Target, an ESAT-6-like protein from Streptomyces: MASDPSQLVVNYGSLEKAAADIESAAKRLRGDLERVQQEVKKVAQTWEGEAQSAYMRVHVTWDQRADSMERTLMQIASKVRQASGEYQASDRKAAGRFDI

Starting minibinder, 84 residues: SSKEARAAFVARIEEAKIEAREALDEYKEKDVPELRRLLKALLSSPDVSEDGKKGLRVAEERVEKLDGDVEDLEKIMDSLIAAD

The two are predicted to dock like this:
């Protein structure tokens, strides 16, 4: 079944789910990165000479990049929630003008 | 006005999607290939023992999971606002 592409309708619950899904997926990506790093680190302890030195020089930079990517995605999820909350507040004010 | 509030909301969501895409694209185009290049170089090195190469092949298999994780994030970003 095709999604409903004609809908540009704000659904607060759907946006909260998307934000939570972004956070969950970002954490999963970070965990998978950590598993790769751990496997390489275990092997690097058995390396000799220049291979071990080359790995050690790259490892720190790679770890910092992985952390930065996760933080960016977590901030994006926060921005989605903030935009949703501000929009929801505006929508309630407009709806309040019809109350008796 | 509610028209202006809706437009601002859509713009903020689209900006968030662009930021996510840029981060994911940089990761896909720079960080992951750099890691694959390192693993390939080490697998080809005579200085790495056969036990070391066996572990590096395990790491290569795990790198493929990263492609799936990025794809999941891309699908979530594509779904944030339904459009006609």

The binder's two helices lie along a mostly helical site. Its hydrophobic stripe includes target Ile22, Leu29, Val36, Trp62, Met69 and Val80, bordered by charged residues such as Arg28, Glu39, Arg65 and Glu86.

Structures and effects on binding are all computed, not measured. Each round edits the parent, the best binder so far.

Round 1 makes Ala5→Val/Asp69→Arg/Leu73→Val/Met77→Phe. In the parent, Ala5 touches target Tyr87, Asp69 pairs with target Arg28, and Leu73 and Met77 meet target Ile22. The variant is predicted to be affinity-lowering. Arg69 pairs with target Asp32 but faces Arg28, which loses both its salt bridges, and Val73 gives up most of leucine's packing. Either could outweigh the added contacts of Val5 and Phe77.

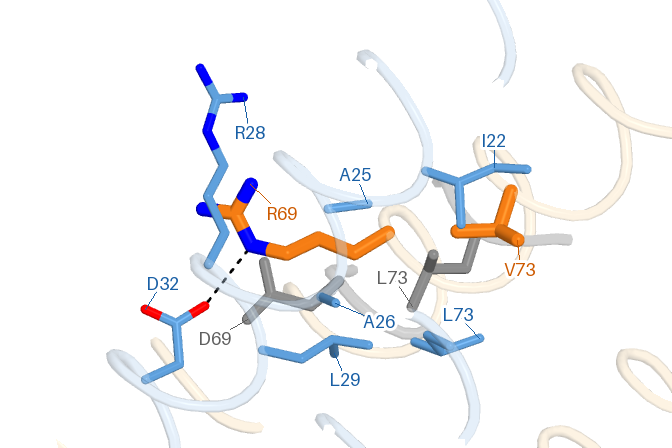
Asp69→Arg/Leu73→Val near target Ile22, Arg28 and Asp32, with old side chains gray, new ones orange and target residues blue. In every panel, a dashed line is a polar contact in that particular model; the text goes by what most predictions agree on, which may be fewer bonds.

Round 2 tries Asp31→Tyr/Leu42→Val/Ile76→Phe/Asp84→Phe. Asp31 pairs with target Arg65, Leu42 touches target Trp47, Ile76 meets target Asp21 and Ile22, and Asp84 has no steady partner. Once these edits are made, the modelled interaction is undermined. The phenylalanines reach target Ala25 and Leu8, perhaps too little to repay the lost salt bridge.

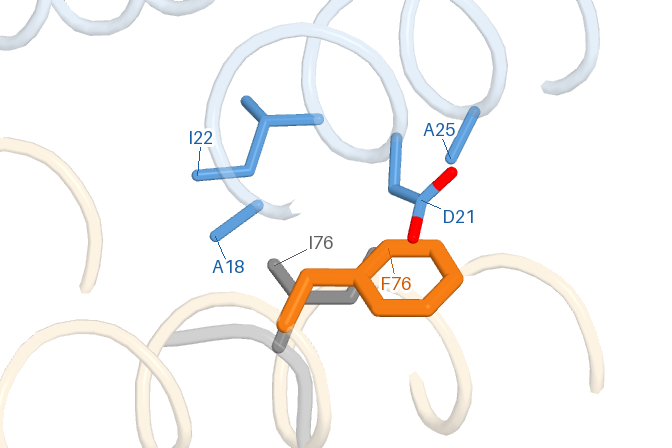
Ile76→Phe beside target Asp21, Ile22 and Ala25.

Round 3 brings Val48→Ala/Ala59→Leu/Arg62→Lys. Val48 grazes target Trp47, while Ala59 and Arg62 rest against target Glu39 and Arg35. The edits make predicted binding weaker. Leu59 adds target Val40 and Lys62 leaves Arg35; extra bulk at 59 may disturb the fit.

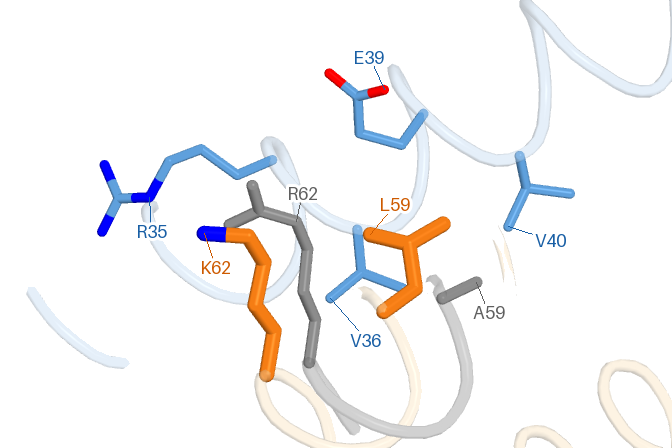
Ala59→Leu/Arg62→Lys near target Arg35, Glu39 and Val40.

In round 4, Lys30→Arg/Arg62→Lys changes residues near the like charges of target Arg65 and Arg35, respectively. The variant is computed to be affinity-enhancing and becomes the parent. Both repulsions remain, but Arg30 now lies against Arg65, a possible source of the gain.

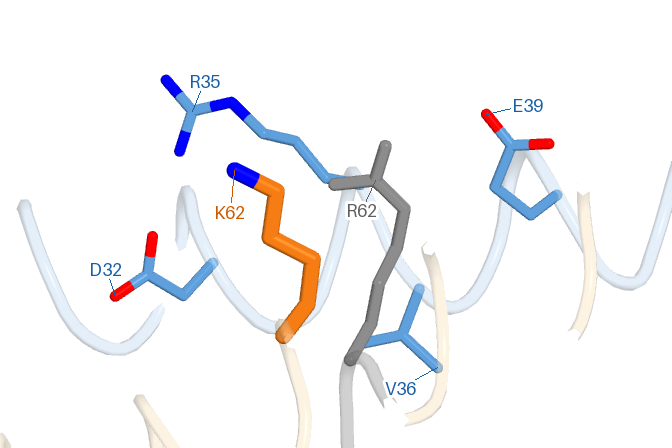
Arg62→Lys beside target Arg35 and Glu39.

Round 5 makes Arg6→Lys/Ala59→Glu. Arg6 touches target Tyr87, and Ala59 target Val36 and Glu39. With these edits, the predicted interaction is severely undermined. Lys6 keeps its contact, but Glu59 puts an acid beside Glu39, and nearby binder Lys62 and Val63 lose packing, suggesting repulsion.

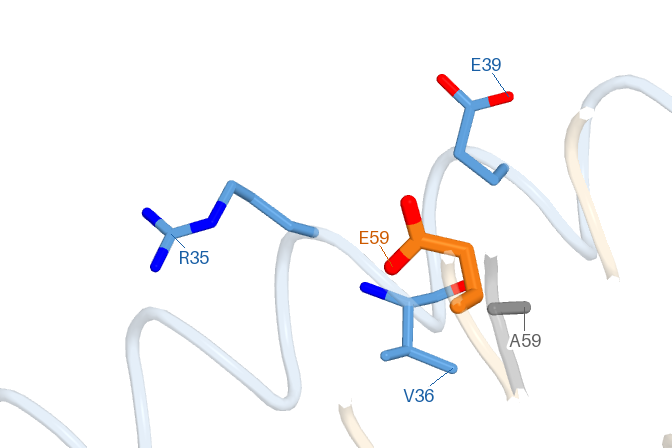
Ala59→Glu beside target Val36 and Glu39.

Round 6 tries Leu35→Ile/Leu38→Tyr/Ala83→Phe. Leu35 meets target Val36 and Trp62, Leu38 brushes target Val40, and Ala83 lacks a stable contact. The edits make predicted binding stronger and are kept. Ile35 retains Trp62, Tyr38 covers target Val58 and Trp62, and Phe83 reaches target Pro5 and Leu8. The rings plausibly bury more hydrophobic surface.

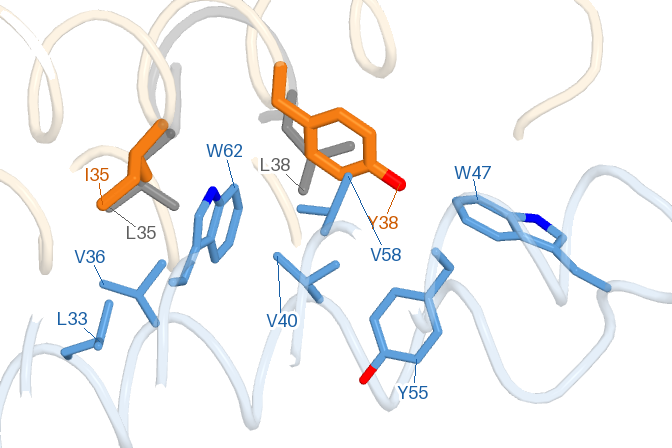
Leu35→Ile/Leu38→Tyr near target Val36, Val58 and Trp62.

Round 7, Tyr27→Ile/Tyr38→Leu, replaces one ring on target Leu29 and Met69 and another on target Val58 and Trp62. The variant is predicted to be sharply affinity-lowering. Ile27 keeps only Met69 and Leu38 only Trp62, so these smaller side chains seem unable to span either pair.

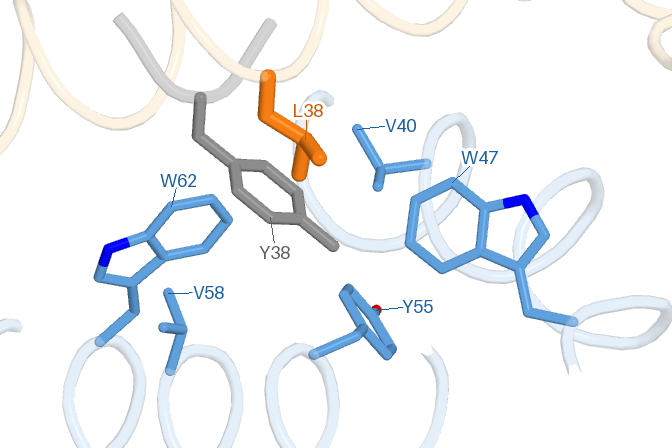
Tyr38→Leu beside target Val58 and Trp62.

Round 8 brings Glu19→Arg/Leu24→Phe/Ala59→Ile/Phe83→Ala. Glu19 pairs with target Lys79, Leu24 grazes target Met69, Ala59 touches target Glu39, and Phe83 meets target Pro5 and Leu8. Once these are made, the modelled interaction is greatly undermined. Phe24 and Ile59 gain packing, but Arg19 faces a like charge and Ala83 releases the target's loop, both likely costs.

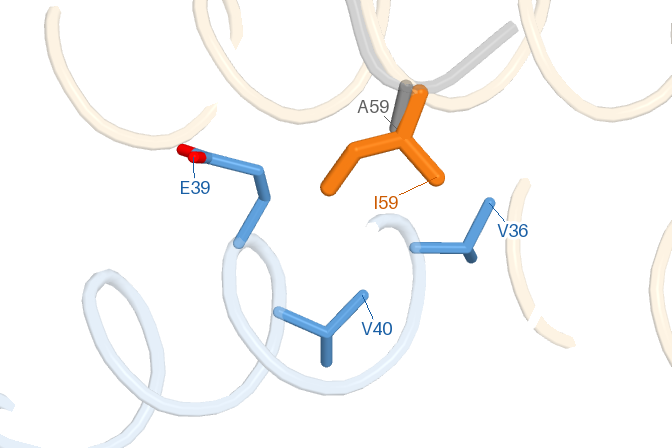
Ala59→Ile near target Val36, Glu39 and Val40.

Round 9 makes Ala23→Val/Tyr27→Phe/Asp31→Met/Lys65→Pro. Ala23 and Tyr27 share target Met69, Asp31 pairs with target Arg65, and Lys65 touches target Asp32. The edits make computed binding stronger and carry forward. Val23 adds target Thr72, Phe27 keeps the ring's contacts, and Met31 trades the salt bridge for target Trp62. Better hydrophobic coverage may explain the gain. Pro65 has little contact and could strain its helix, so it may simply be tolerated.

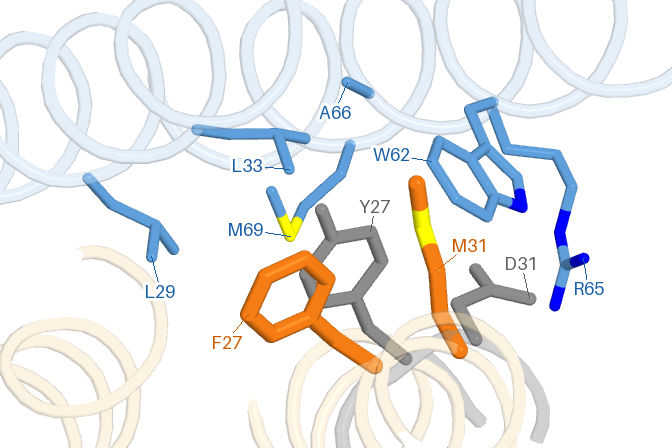
Tyr27→Phe/Asp31→Met among target Leu29, Trp62, Arg65 and Met69.

In round 10, Arg12→Gln/Asp72→Arg replaces salt-bridge partners of target Glu86 and Arg28. The variant is predicted to be roughly affinity-preserving, and the parent stays. Gln12 hydrogen-bonds to Glu86, and Arg72 touches target Ala25 despite nearing Arg28, which may offset the lost bridges.

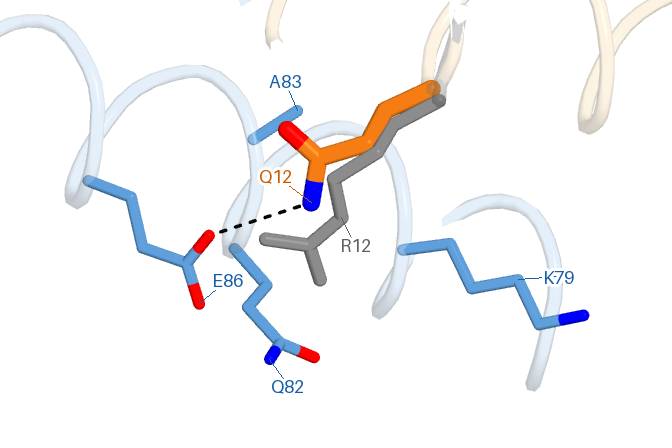
Arg12→Gln beside target Ala83 and Glu86.

Round 11 tries Arg12→Glu/Leu24→Tyr, where Arg12 pairs with target Glu86 and Leu24 contacts target Leu73. After these edits, the modelled interaction is undermined. Glu12 sits near another acid and Tyr24 finds no steady partner; either could be responsible.

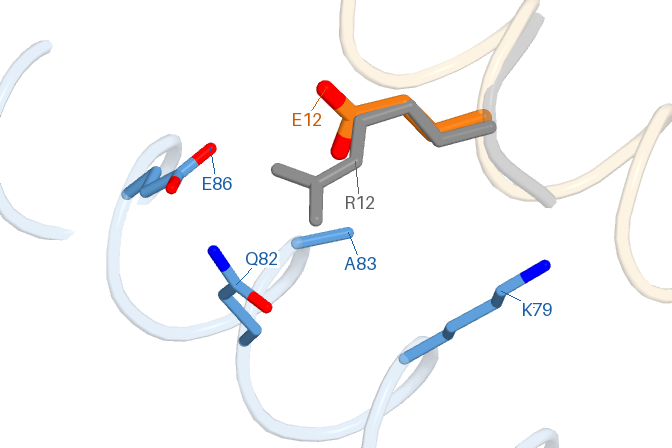
Arg12→Glu beside target Ala83 and Glu86.

Round 12 brings Ile13→Val/Leu66→Thr. Ile13 touches target Val80, and Leu66 target Asp32 and Leu33. The pair makes predicted binding much weaker. Val13 falls short of Val80, while Thr66 sets a polar side chain against target Leu29 and Leu33, probably a poor match.

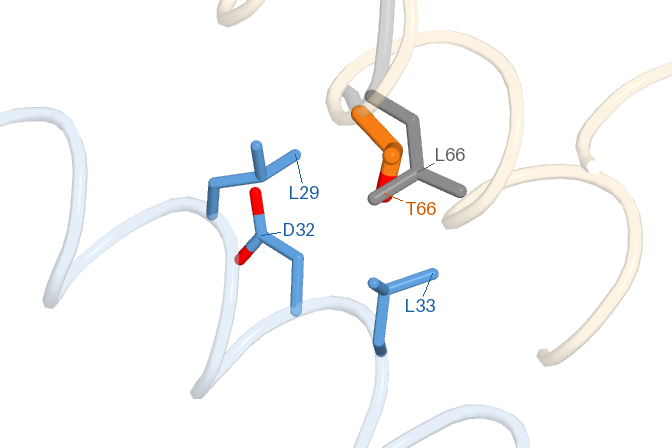
Leu66→Thr near target Leu29, Asp32 and Leu33.

Round 13 makes Met31→His/Lys62→Val. Met31 lies on target Trp62 and Arg65, and Lys62 on target Arg35 and Glu39. The variant is computed to be affinity-lowering. His31 hydrogen-bonds to Arg65 but loses Trp62, and Val62 exchanges Glu39 for target Val36. The new contacts apparently do not replace the old.

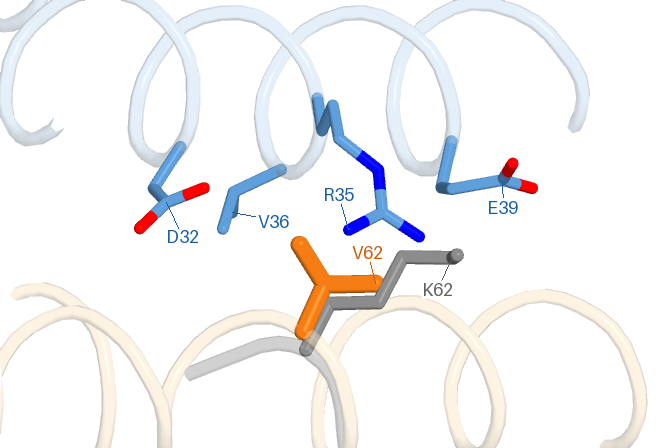
Lys62→Val near target Arg35, Val36 and Glu39.

Round 14 tries Arg6→Ile/Ala20→Met/Asp69→Phe/Asp72→Trp. Arg6 touches target Leu8, Ala20 grazes target Ile76, and both aspartates pair with target Arg28. Once these are made, the predicted interaction is undermined. Every new side chain finds additional packing, but Arg28 loses its acidic partners and binder Ile13 leaves target Val80, which may cost more.

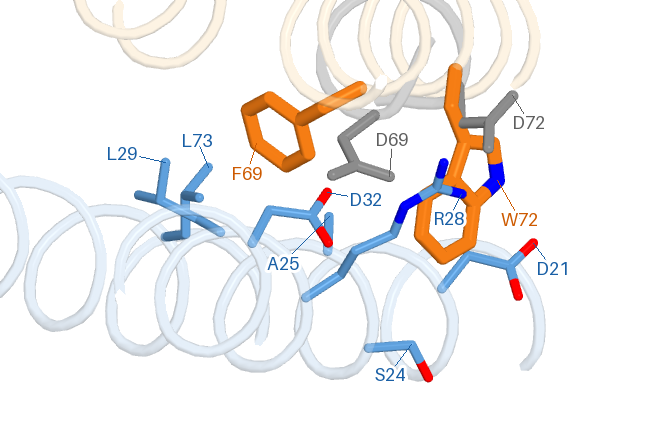
Asp69→Phe/Asp72→Trp around target Ala25, Arg28 and Leu29.

Round 15 brings Tyr38→Leu/Leu56→Phe/Ala59→Tyr/Phe83→Met. Tyr38 covers target Val58 and Trp62, Leu56 meets target Val43, Ala59 skims the surface around target Glu39, and Phe83 touches target Val9. The edits make predicted binding far weaker. Leu38 keeps only Val58 and the other three hold no steady contact, suggesting a broad loss of fit.

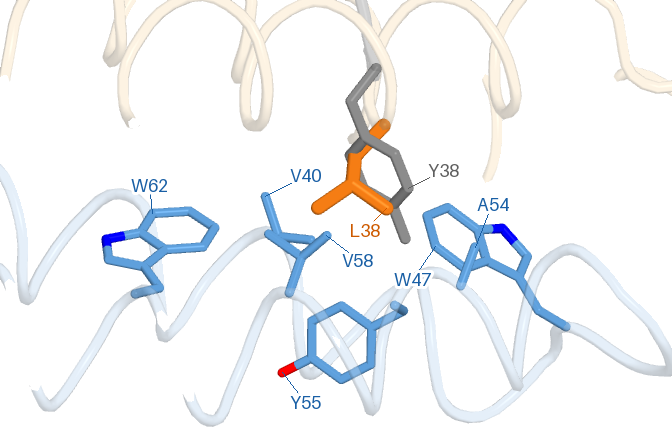
Tyr38→Leu near target Tyr55, Val58 and Trp62.

Round 16 makes Phe27→Leu/Arg30→Ser/Val63→Leu. Phe27 spans target Leu29 and Met69, Arg30 is near target Arg65, and Val63 touches target Val36. The variant is predicted to be affinity-lowering. Ser30 swaps repulsion for a hydrogen bond, but Leu27 loses Leu29 and Leu63 loses Val36, probably the larger effect.

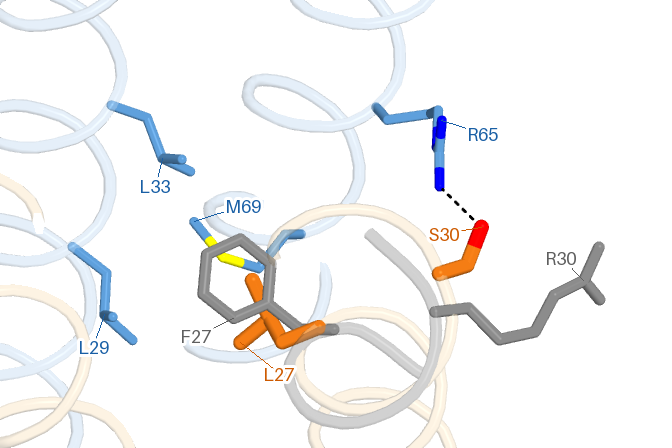
Phe27→Leu/Arg30→Ser near target Leu29, Arg65 and Met69.

The best design comes from round 9 and also carries the edits of rounds 4 and 6. It is predicted to bind far better than the start, through a confidently modelled interface: SSKEARAAFVARIEEAKIEAREVLDEFKERMVPEIRRYLKALLSSPDVSEDGKKGLRVAEEKVEPLDGDVEDLEKIMDSLIAFD

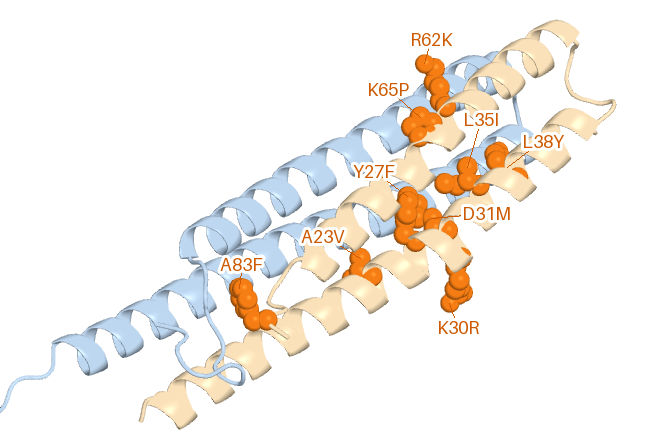
The final complex, with the target pale blue, the binder pale orange and side chains changed from the start as orange spheres.

The predictions favor hydrophobic coverage along this target's stripe, although every edit came in a group, so individual roles are inferred. The best-supported features are aromatic rings at binder 27, spanning target Leu29 and Met69, and at 38, spanning target Val58 and Trp62. Binder Ile13, Val23, Met31, Leu66, Leu73 and Phe83 extend that coverage with nonpolar side chains long enough to reach.

At the edges, the predictions favor acids at binder 19 and 69, facing target Lys79 and Arg28, and arginine or a neutral hydrogen-bond donor at 12, facing target Glu86. Binder Asp31 and Asp72 appear replaceable. They disfavor acids at binder 12 or 59, smaller side chains at the hydrophobic anchors, and anything tried at 59 that is larger than alanine.